# Reshaping a minibinder for a Bifidobacterium mobilisation domain protein

The surface this binder covered ran along two helices and the loop joining them, with hydrophobic side chains set among polar and charged ones. It belonged to a bacterial mobilisation domain-containing protein from Bifidobacterium.

Target sequence: MSWANKRRRTVQKLVTFTPDEWERVNSLHKKVNKYTTRYRSFTVFARKMLTDGEIRVTEIRPLTDPEPIAREIDRIGVNVNQIAHWANANEHITPAQVEEIRASFDRIERLLGDLFANKRTAGKDV

The binder was a three-helix miniprotein of 68 residues.

Starting sequence: MLTVDEAAKNLEKDPTPENAEKLLEAIEQLNDDSVKQVKNPEDRKIFKEELDKGYDSLVRLFKRYFKQ

Co-folded model of the target and the binder:
């Protein structure tokens, strides 16, 4: 679990900002928060920016709910089953249904990719 | 055997190769069950082919993230 937990945070440095400087920093922090909740704490955000010089945010959609990726994957599975029922009702599978299957798996792949990318990045904050 | 929901929850909580394999097994079962429901043989073949492509894409994803 905490394989990197030997590195306790014991070093503190005071940083002060002018109001204008603070506004710029806070604006960037808020912009990052539109795309991910990983850096909601200012301390976590600031440490990441200072140590790595950047925060990579994959543009997909804002994280409005930490709803489990699992629910999205399960919903896609339900849709696959419903496409099978629909194909029977139409007596043939349509090109639109084929594309919907492909889109569903592309979405699962994207969700899992985000999960794994977030885990690699978050591991630096232990 | 885990459902897709259960396996996906486990993988989300703990992204390990074992949990990824459990999710693949659950998706493979779901795909199998869905294919069996399709009555028309030509449709069943098309449906299976697309599901197999999706499954294989996920296998490649997991190999990419968990490989040496």
């Amino acid at each position: 679990m905490s394989w990197a937990n030997k590195r306790r945070r014991t070093v503190q440095k005071l940083v002060t900002f002018t109001p204008d400087e603070w506004e710029r920093v806070n604006s960037l922090h808020k912009k990052v928060n539109k795309y991910t909740t990983r850096y909601r704490s200012f301390t976590v955000f600031a440490r990441k920016m200072l140590t790595d010089g950047e925060i990579r945010v994959t543009e997909i959609r804002p994280l409005t709910d930490p709803e489990p990726i699992a629910r999205e994957i399960d919903r896609i599975g339900v849709n696959v089953n419903q496409i099978a029922h629909w194909a029977n009702a139409n007596e043939h599978i349509t090109p639109a249904q084929v594309e919907e299957i492909r889109a569903s798996f592309d979405r699962i792949e994207r969700l899992l990719g985000d999960l794994f990318a977030n885990k690699r990045t978050a591991g630096k904050d232990v | 055997m885990l459902t897709v929901d259960e396996a996906a929850k486990n993988l989300e909580k703990d992204p390990t190769p074992e949990n990824a394999e459990k999710l693949l097994e659950a998706i493979e079962q779901l795909n199998d069950d869905s294919v069996k429901q399709v009555k028309n043989p030509e449709d069943r073949k098309i449906f299976k082919e697309e599901l197999d492509k999706g499954y294989d894409s996920l296998v490649r994803l997991f190999k990419r993230y968990f490989k040496q």

All structures and effects described here came from computational prediction, and none was measured. Each design applied one or more replacements to the working design, meaning the best so far, and was judged against it. Replacements always refer to binder residues.

## G54D

G54D, in the binder's third helix, was expected to hurt and was dropped. Glycine had only grazed target F105, whereas aspartate met I76, N79 and F105 and hydrogen-bonded to N79. The binder shifted, however, and its first helix lost contacts with target I73 and D74. The original fit may have left little room for a side chain here.

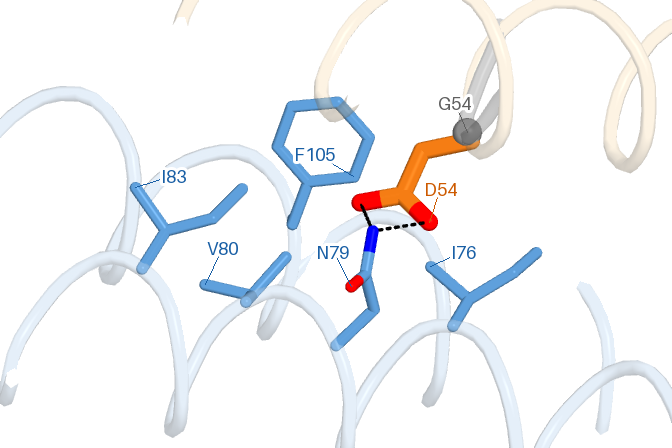
G54D near target I76, N79 and F105, with the old binder overlaid on the new pose, the old side chain gray, the new one orange and target residues blue. These views use one predicted model apiece and draw its polar contacts as dashes; a bond that most other predictions lack is treated as absent in the text.

## K13W and L51W

Together, K13W and L51W were expected to hurt, so neither stayed. Position 13 in the first helix remained peripheral. In the third helix, tryptophan kept leucine's contacts with target V80 and F105 and added I76, but binder Q37 lost its hydrogen bond to target N81. The extra bulk may have disturbed the fit.

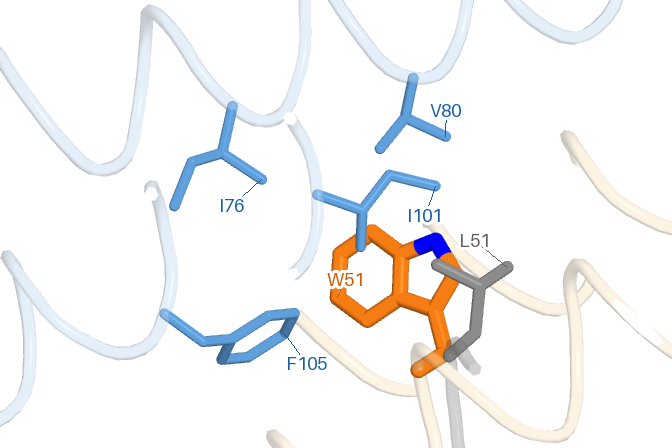
L51W among target I76, V80, I101 and F105.

## D5K and F47L

The pairing of D5K and F47L was expected to help, and it became the working design. In the first helix, D5 had placed a negative charge beside target D74; lysine kept the contact without that repulsion. In the third, leucine gave up phenylalanine's packing against target I83 and A84 and only brushed I93 and I101. Binder V4 and L23 also settled onto target I73. Charge relief was a plausible cause, though neither replacement was tried alone.

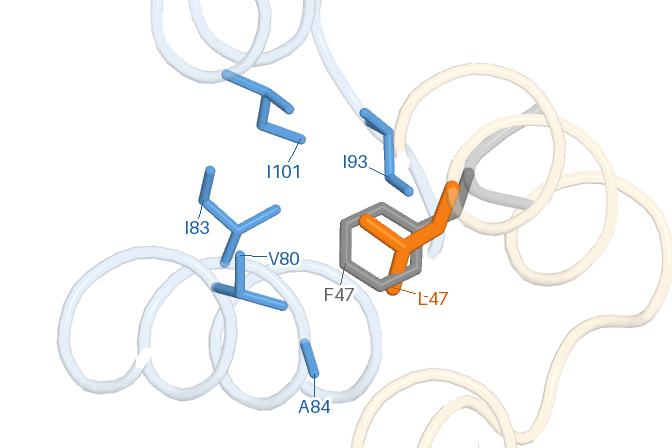
F47L beside target I83, A84, I93 and I101.

## I46Y

I46Y, in the third helix, was expected to hurt and was discarded. Tyrosine rested against target I93 and V98, which isoleucine had scarcely reached. Nearby, binder L51 gained contact with target I101 as binder E50 lost it. These exchanges offered no clear explanation.

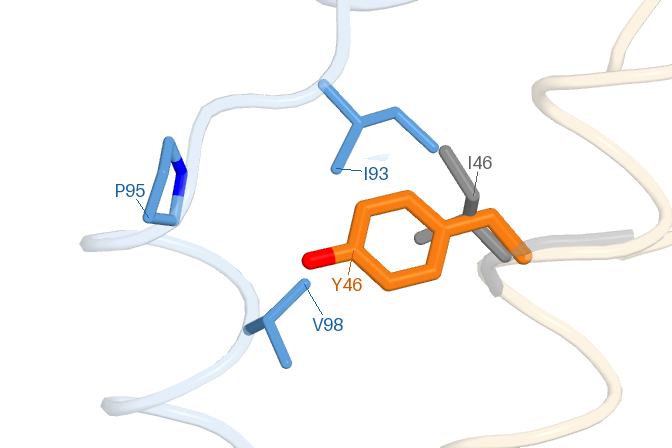
I46Y near target I93, P95 and V98.

## D43N and R64Y

Little change was expected from D43N with R64Y, and the working design stood. Early in the third helix, asparagine traded aspartate's hydrogen bond to the backbone of target H92 for one to E91. At the far end, tyrosine merely skimmed target R120, where arginine had lacked a steady partner.

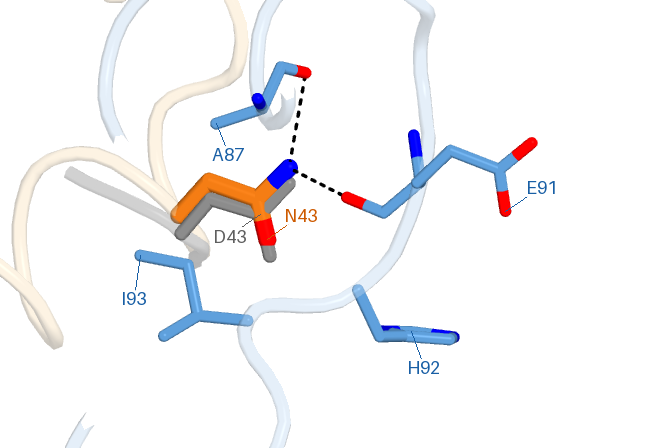
D43N beside target E91, H92 and I93.

## L11Y, L47I and L58E

Combining L11Y, L47I and L58E was expected to hurt badly, and all were rejected. Y11 packed against target L115 and F116, and I47 against target I93 and I101, where the leucines had made only light contacts. E58 kept leucine's contact with target F105 and added L112, putting a charge among hydrophobic groups at a likely cost. The binder also shifted, loosening its E12 from target E67, I69 and A70.

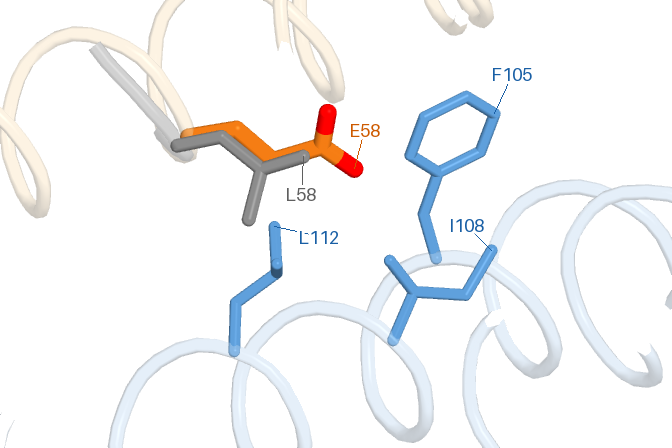
L58E near target F105, I108 and L112, with the old binder overlaid on the new pose.

## I27L, N31F and Y65Q

I27L, N31F and Y65Q were expected to help as a set and were carried forward. In the second helix, neither I27 nor N31 had held a steady contact. Now L27 brushed target I73, and F31 lay against target V80 and F105, a hydrophobic patch suited to an aromatic ring. In the third helix, Q65 retained tyrosine's contact with target F116 and added a hydrogen bond to R120. Their separate contributions were unresolved.

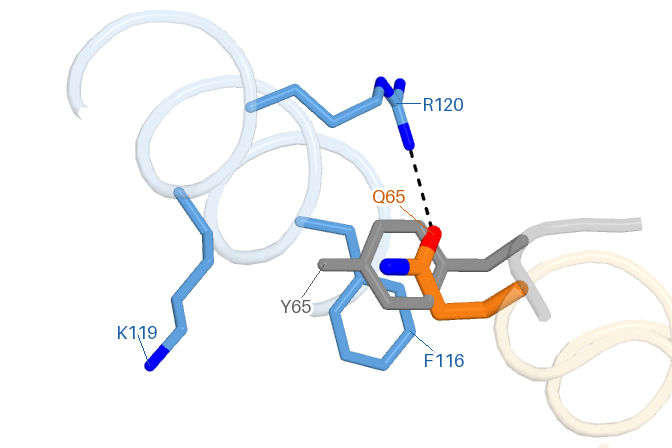
Y65Q alongside target F116, K119 and R120.

## L11D, E12A and Y55A

The replacements L11D, E12A and Y55A were expected to hurt and were not kept. In the first helix, E12 had hydrogen-bonded to the backbone of target I69 and A70. Alanine touched target P66 and I69 but could not supply those bonds, while D11 brought a charge near target L112 and L115. Either could have been costly. Position 55 stayed in faint contact with target F105.

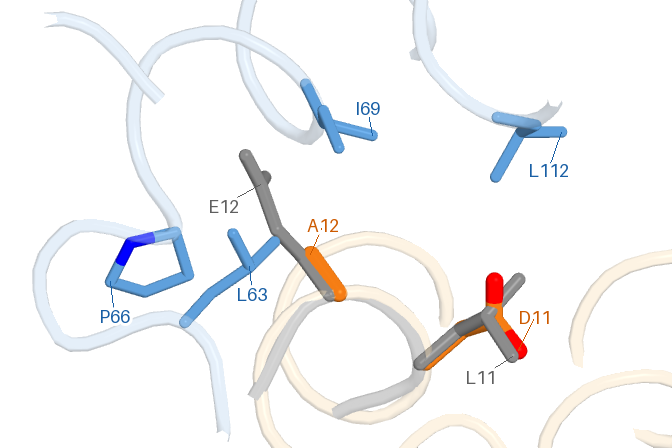
E12A and L11D near target P66, I69 and L112, with the old binder overlaid on the new pose.

## P15E, S34W and F66V

A design with P15E, S34W and F66V was set aside because the combination was expected to hurt. In the second helix, tryptophan covered target I73, I76, G77 and V80, where serine had hardly engaged. The binder moved: position 15 left target F116 and K119 for P62, and position 66 left target F116 for Y35 and V57. The new packing apparently did not repay the disruption.

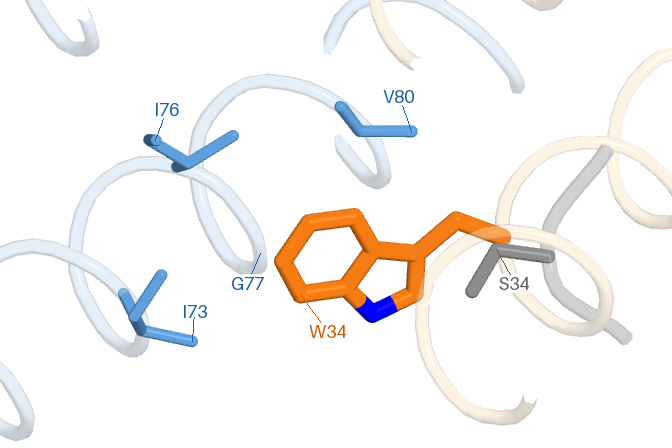
S34W against target I73, I76, G77 and V80, with the old binder overlaid on the new pose.

## L27F and G54L

L27F plus G54L was expected to hurt severely and went no further. Both firmed up light contacts, F27 with target I73 and L54 with target F105, while binder K39 stopped packing against target N88. As with G54D, crowding at position 54 was a possible cause, although F27 could have shared the blame.

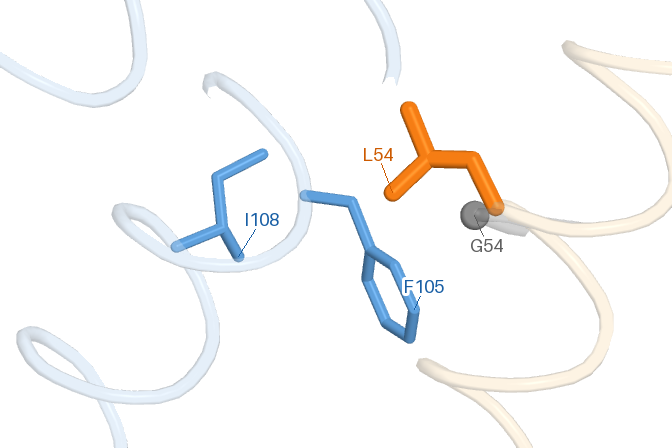
G54L next to target F105 and I108.

## E12Q, Q37N and F62M

E12Q, Q37N and F62M were expected to make little difference and were not adopted. Glutamine at 12 still hydrogen-bonded to the target backbone, at P66 and I69 instead of I69 and A70. N37 lost the bond to target H85 but kept its backbone bond to N88. M62 covered target L112 and F116 as phenylalanine had. Similar chemistry seemed to do similar work.

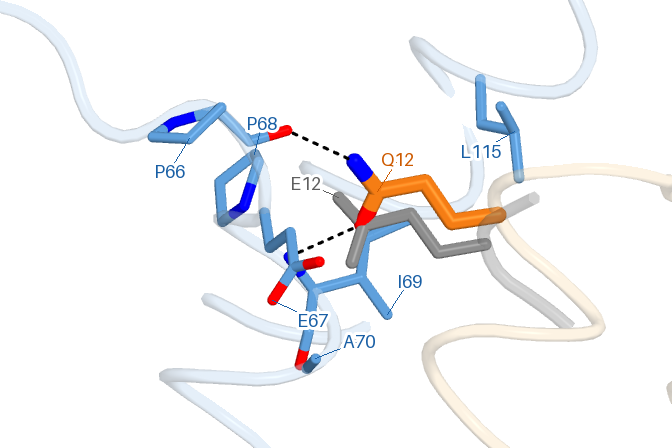
E12Q near target P66, E67, I69 and A70.

## V4F and F66L

Introducing V4F and F66L was expected to hurt, leaving the working design unchanged. Early in the first helix, phenylalanine extended valine's contact with target I73 to D74 and G77. Near the binder's other end, the smaller L66 still met target F116. The contacts alone did not explain the setback.

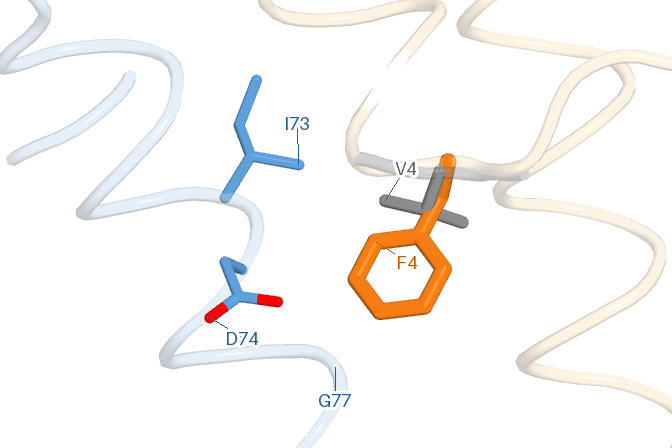
V4F beside target I73, D74 and G77.

## A8L

On its own, A8L was expected to hurt, so alanine remained. It had nestled against target A70 and I73, whereas leucine met P66, I69 and A70. Along the same helix, binder K5 lost target D74, and binder K9 and E12 lost target E67. The larger side chain probably displaced its neighbours from their partners.

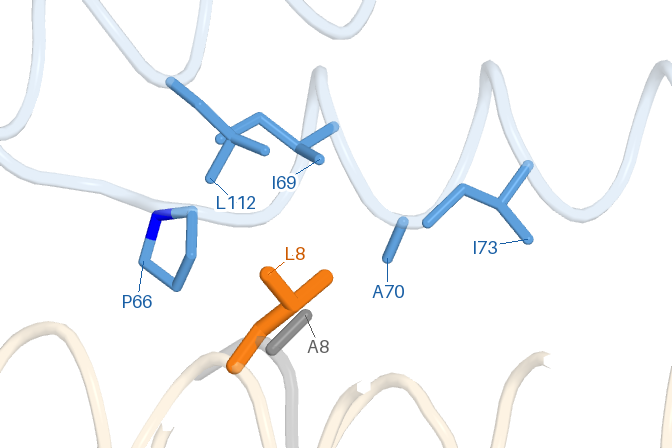
A8L among target P66, I69, A70 and I73, with the old binder overlaid on the new pose.

## E12R, L23Y and D43Y

Taken together, E12R, L23Y and D43Y were expected to hurt greatly and were discarded. Y23 added a hydrogen bond to the backbone of target I73, which leucine had simply rested against. Y43 bonded to target E91 and H92 in place of aspartate's bonds to the H92 and I93 backbone. R12 lost glutamate's bonds to target I69 and A70. Disturbing both polar anchors may have outweighed the additions.

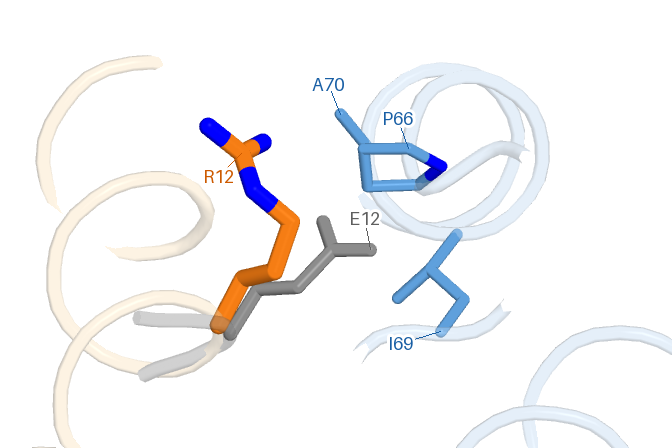
E12R near target P66, I69 and A70, with the old binder overlaid on the new pose.

## E12R and L61F

Paired with L61F, E12R was expected to hurt, and neither was retained. Arginine abandoned target E67, I69 and A70 for L115. In the third helix, F61 kept target L112 and F116 but exchanged E109 for G113. Backbone NH groups at the start of a helix favor an acceptor such as glutamate, so arginine was plausibly a poor match.

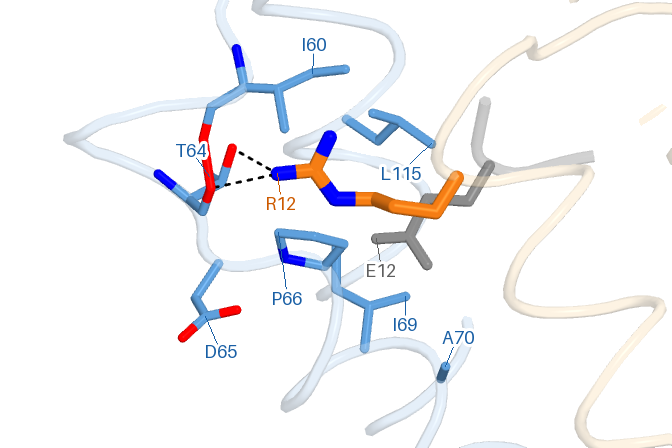
E12R with target P66, I69, A70 and L115.

## V4P

V4P was expected to help and joined the working design. Proline touched target I73 more lightly than valine had, while binder L27 closed onto that residue and binder A8 gained target I69. Binder L30 lost its contact with target G77. Proline is often tolerated in a helix's first turn, and its compact ring may have let the neighbouring surface seat better.

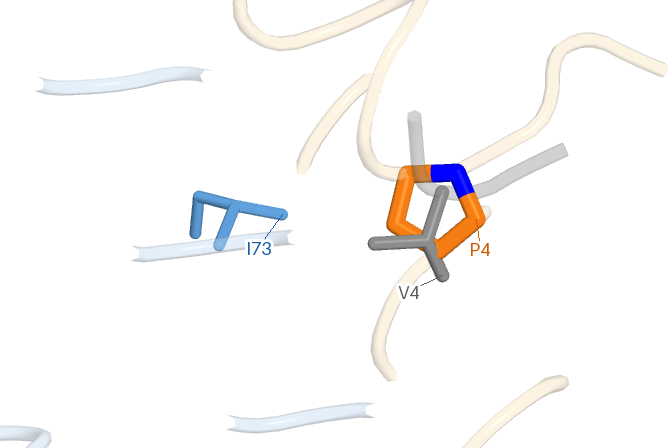
V4P beside target I73.

## F31Y, K39I and E50L

The combination of F31Y, K39I and E50L was expected to hurt and was dropped. Y31 kept target F105 and added I76, and I39 preserved the binder loop's backbone bond to target N88. In the third helix, L50 still met target V98 and I101 but could not form glutamate's salt bridge with R102. That loss may have mattered, as may binder L51 leaving target F105.

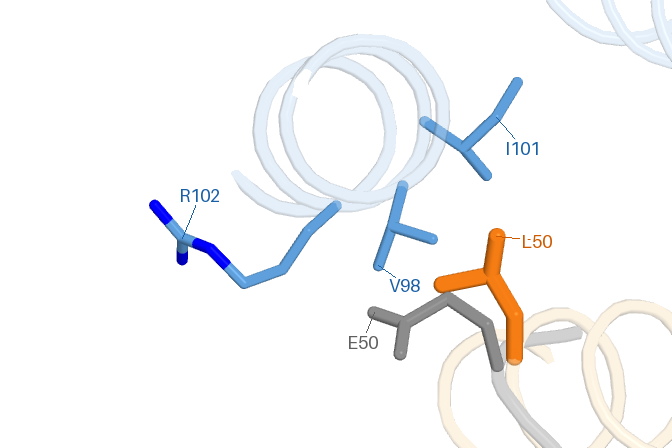
E50L near target V98, I101 and R102.

## E12F and F31I

E12F with F31I was expected to hurt, so both were left out. F12 spread across target residues including I69, L111, L112 and L115, but forfeited glutamate's hydrogen bond to the I69 backbone. I31 lost phenylalanine's contact with target F105 and found no steady substitute. Broader packing at one site apparently could not offset these losses.

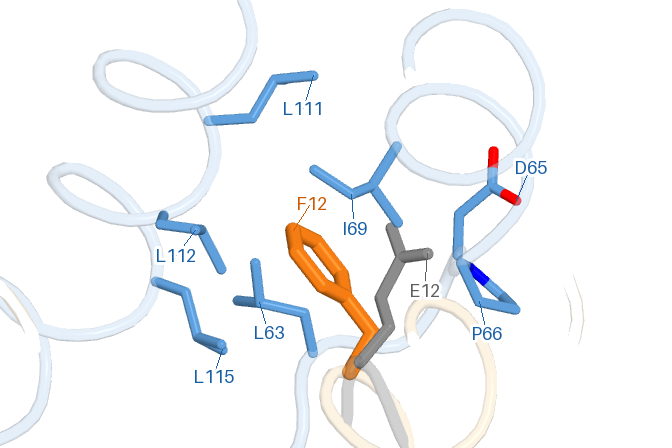
E12F among target I69, L111, L112 and L115, with the old binder overlaid on the new pose.

## L58R

L58R, in the third helix, was expected to hurt sharply and was rejected. Arginine kept leucine's contact with target F105 and formed salt bridges with D106 and E109. Yet binder S57 lost its hydrogen bond to target E109, and binder L61 came away from target L112 and F116. Along with the design containing L58E, this suggested that neither charge suited position 58.

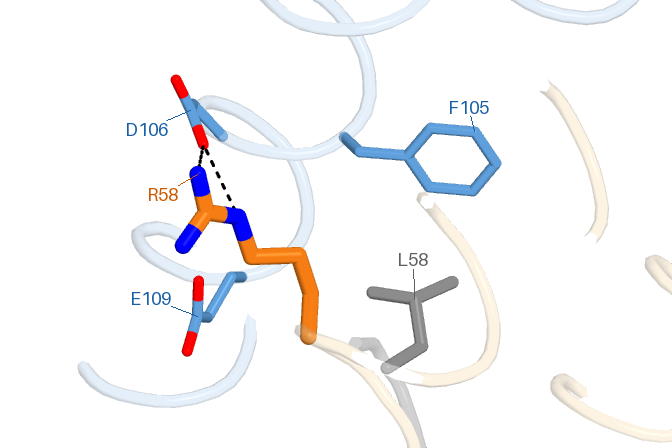
L58R beside target F105, D106 and E109, with the old binder overlaid on the new pose.

## V4P, D5K, I27L, N31F, F47L and Y65Q together

The best design overall was the one completed by V4P. Its six replacements were expected to help greatly relative to the start, and its interface was predicted with confidence.

Final sequence: MLTPKEAAKNLEKDPTPENAEKLLEALEQLFDDSVKQVKNPEDRKILKEELDKGYDSLVRLFKRQFKQ

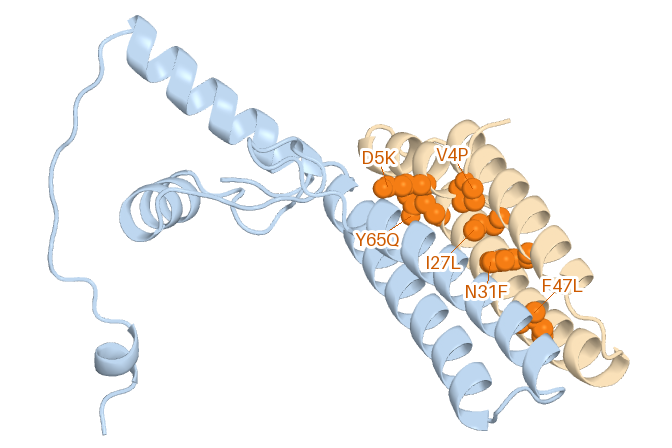
The final complex, with the target pale blue, the binder pale orange and side chains that differ from the start shown as orange spheres.

## What this target wanted from a binder

The predictions favored a hydrophobic face running along the target's helices. Binder A8, L23 and L27 covered target I73, while binder F31, L51 and L58 gathered around target F105. Farther along, binder L61 and F62 met target L112 and F116, with binder P15, Q65 and F66 also resting on that ring.

Around this face, the favored designs had well-matched polar groups: a hydrogen-bond acceptor, glutamate or glutamine, at binder position 12 for the backbone near target I69, and aspartate or asparagine at 43 for the target loop. They also placed lysine rather than aspartate beside target D74, and kept binder E50 opposite target R102 and binder S57 opposite target E109. Several of these preferences rested on grouped replacements and remained tentative.

The predictions also favored compact residues at binder positions 4, 8 and 54, namely proline, alanine and glycine. They argued against adding bulk there or at 51, putting a charge at 58, or giving up the hydrogen bonding at 12, even when the replacement made new contacts of its own.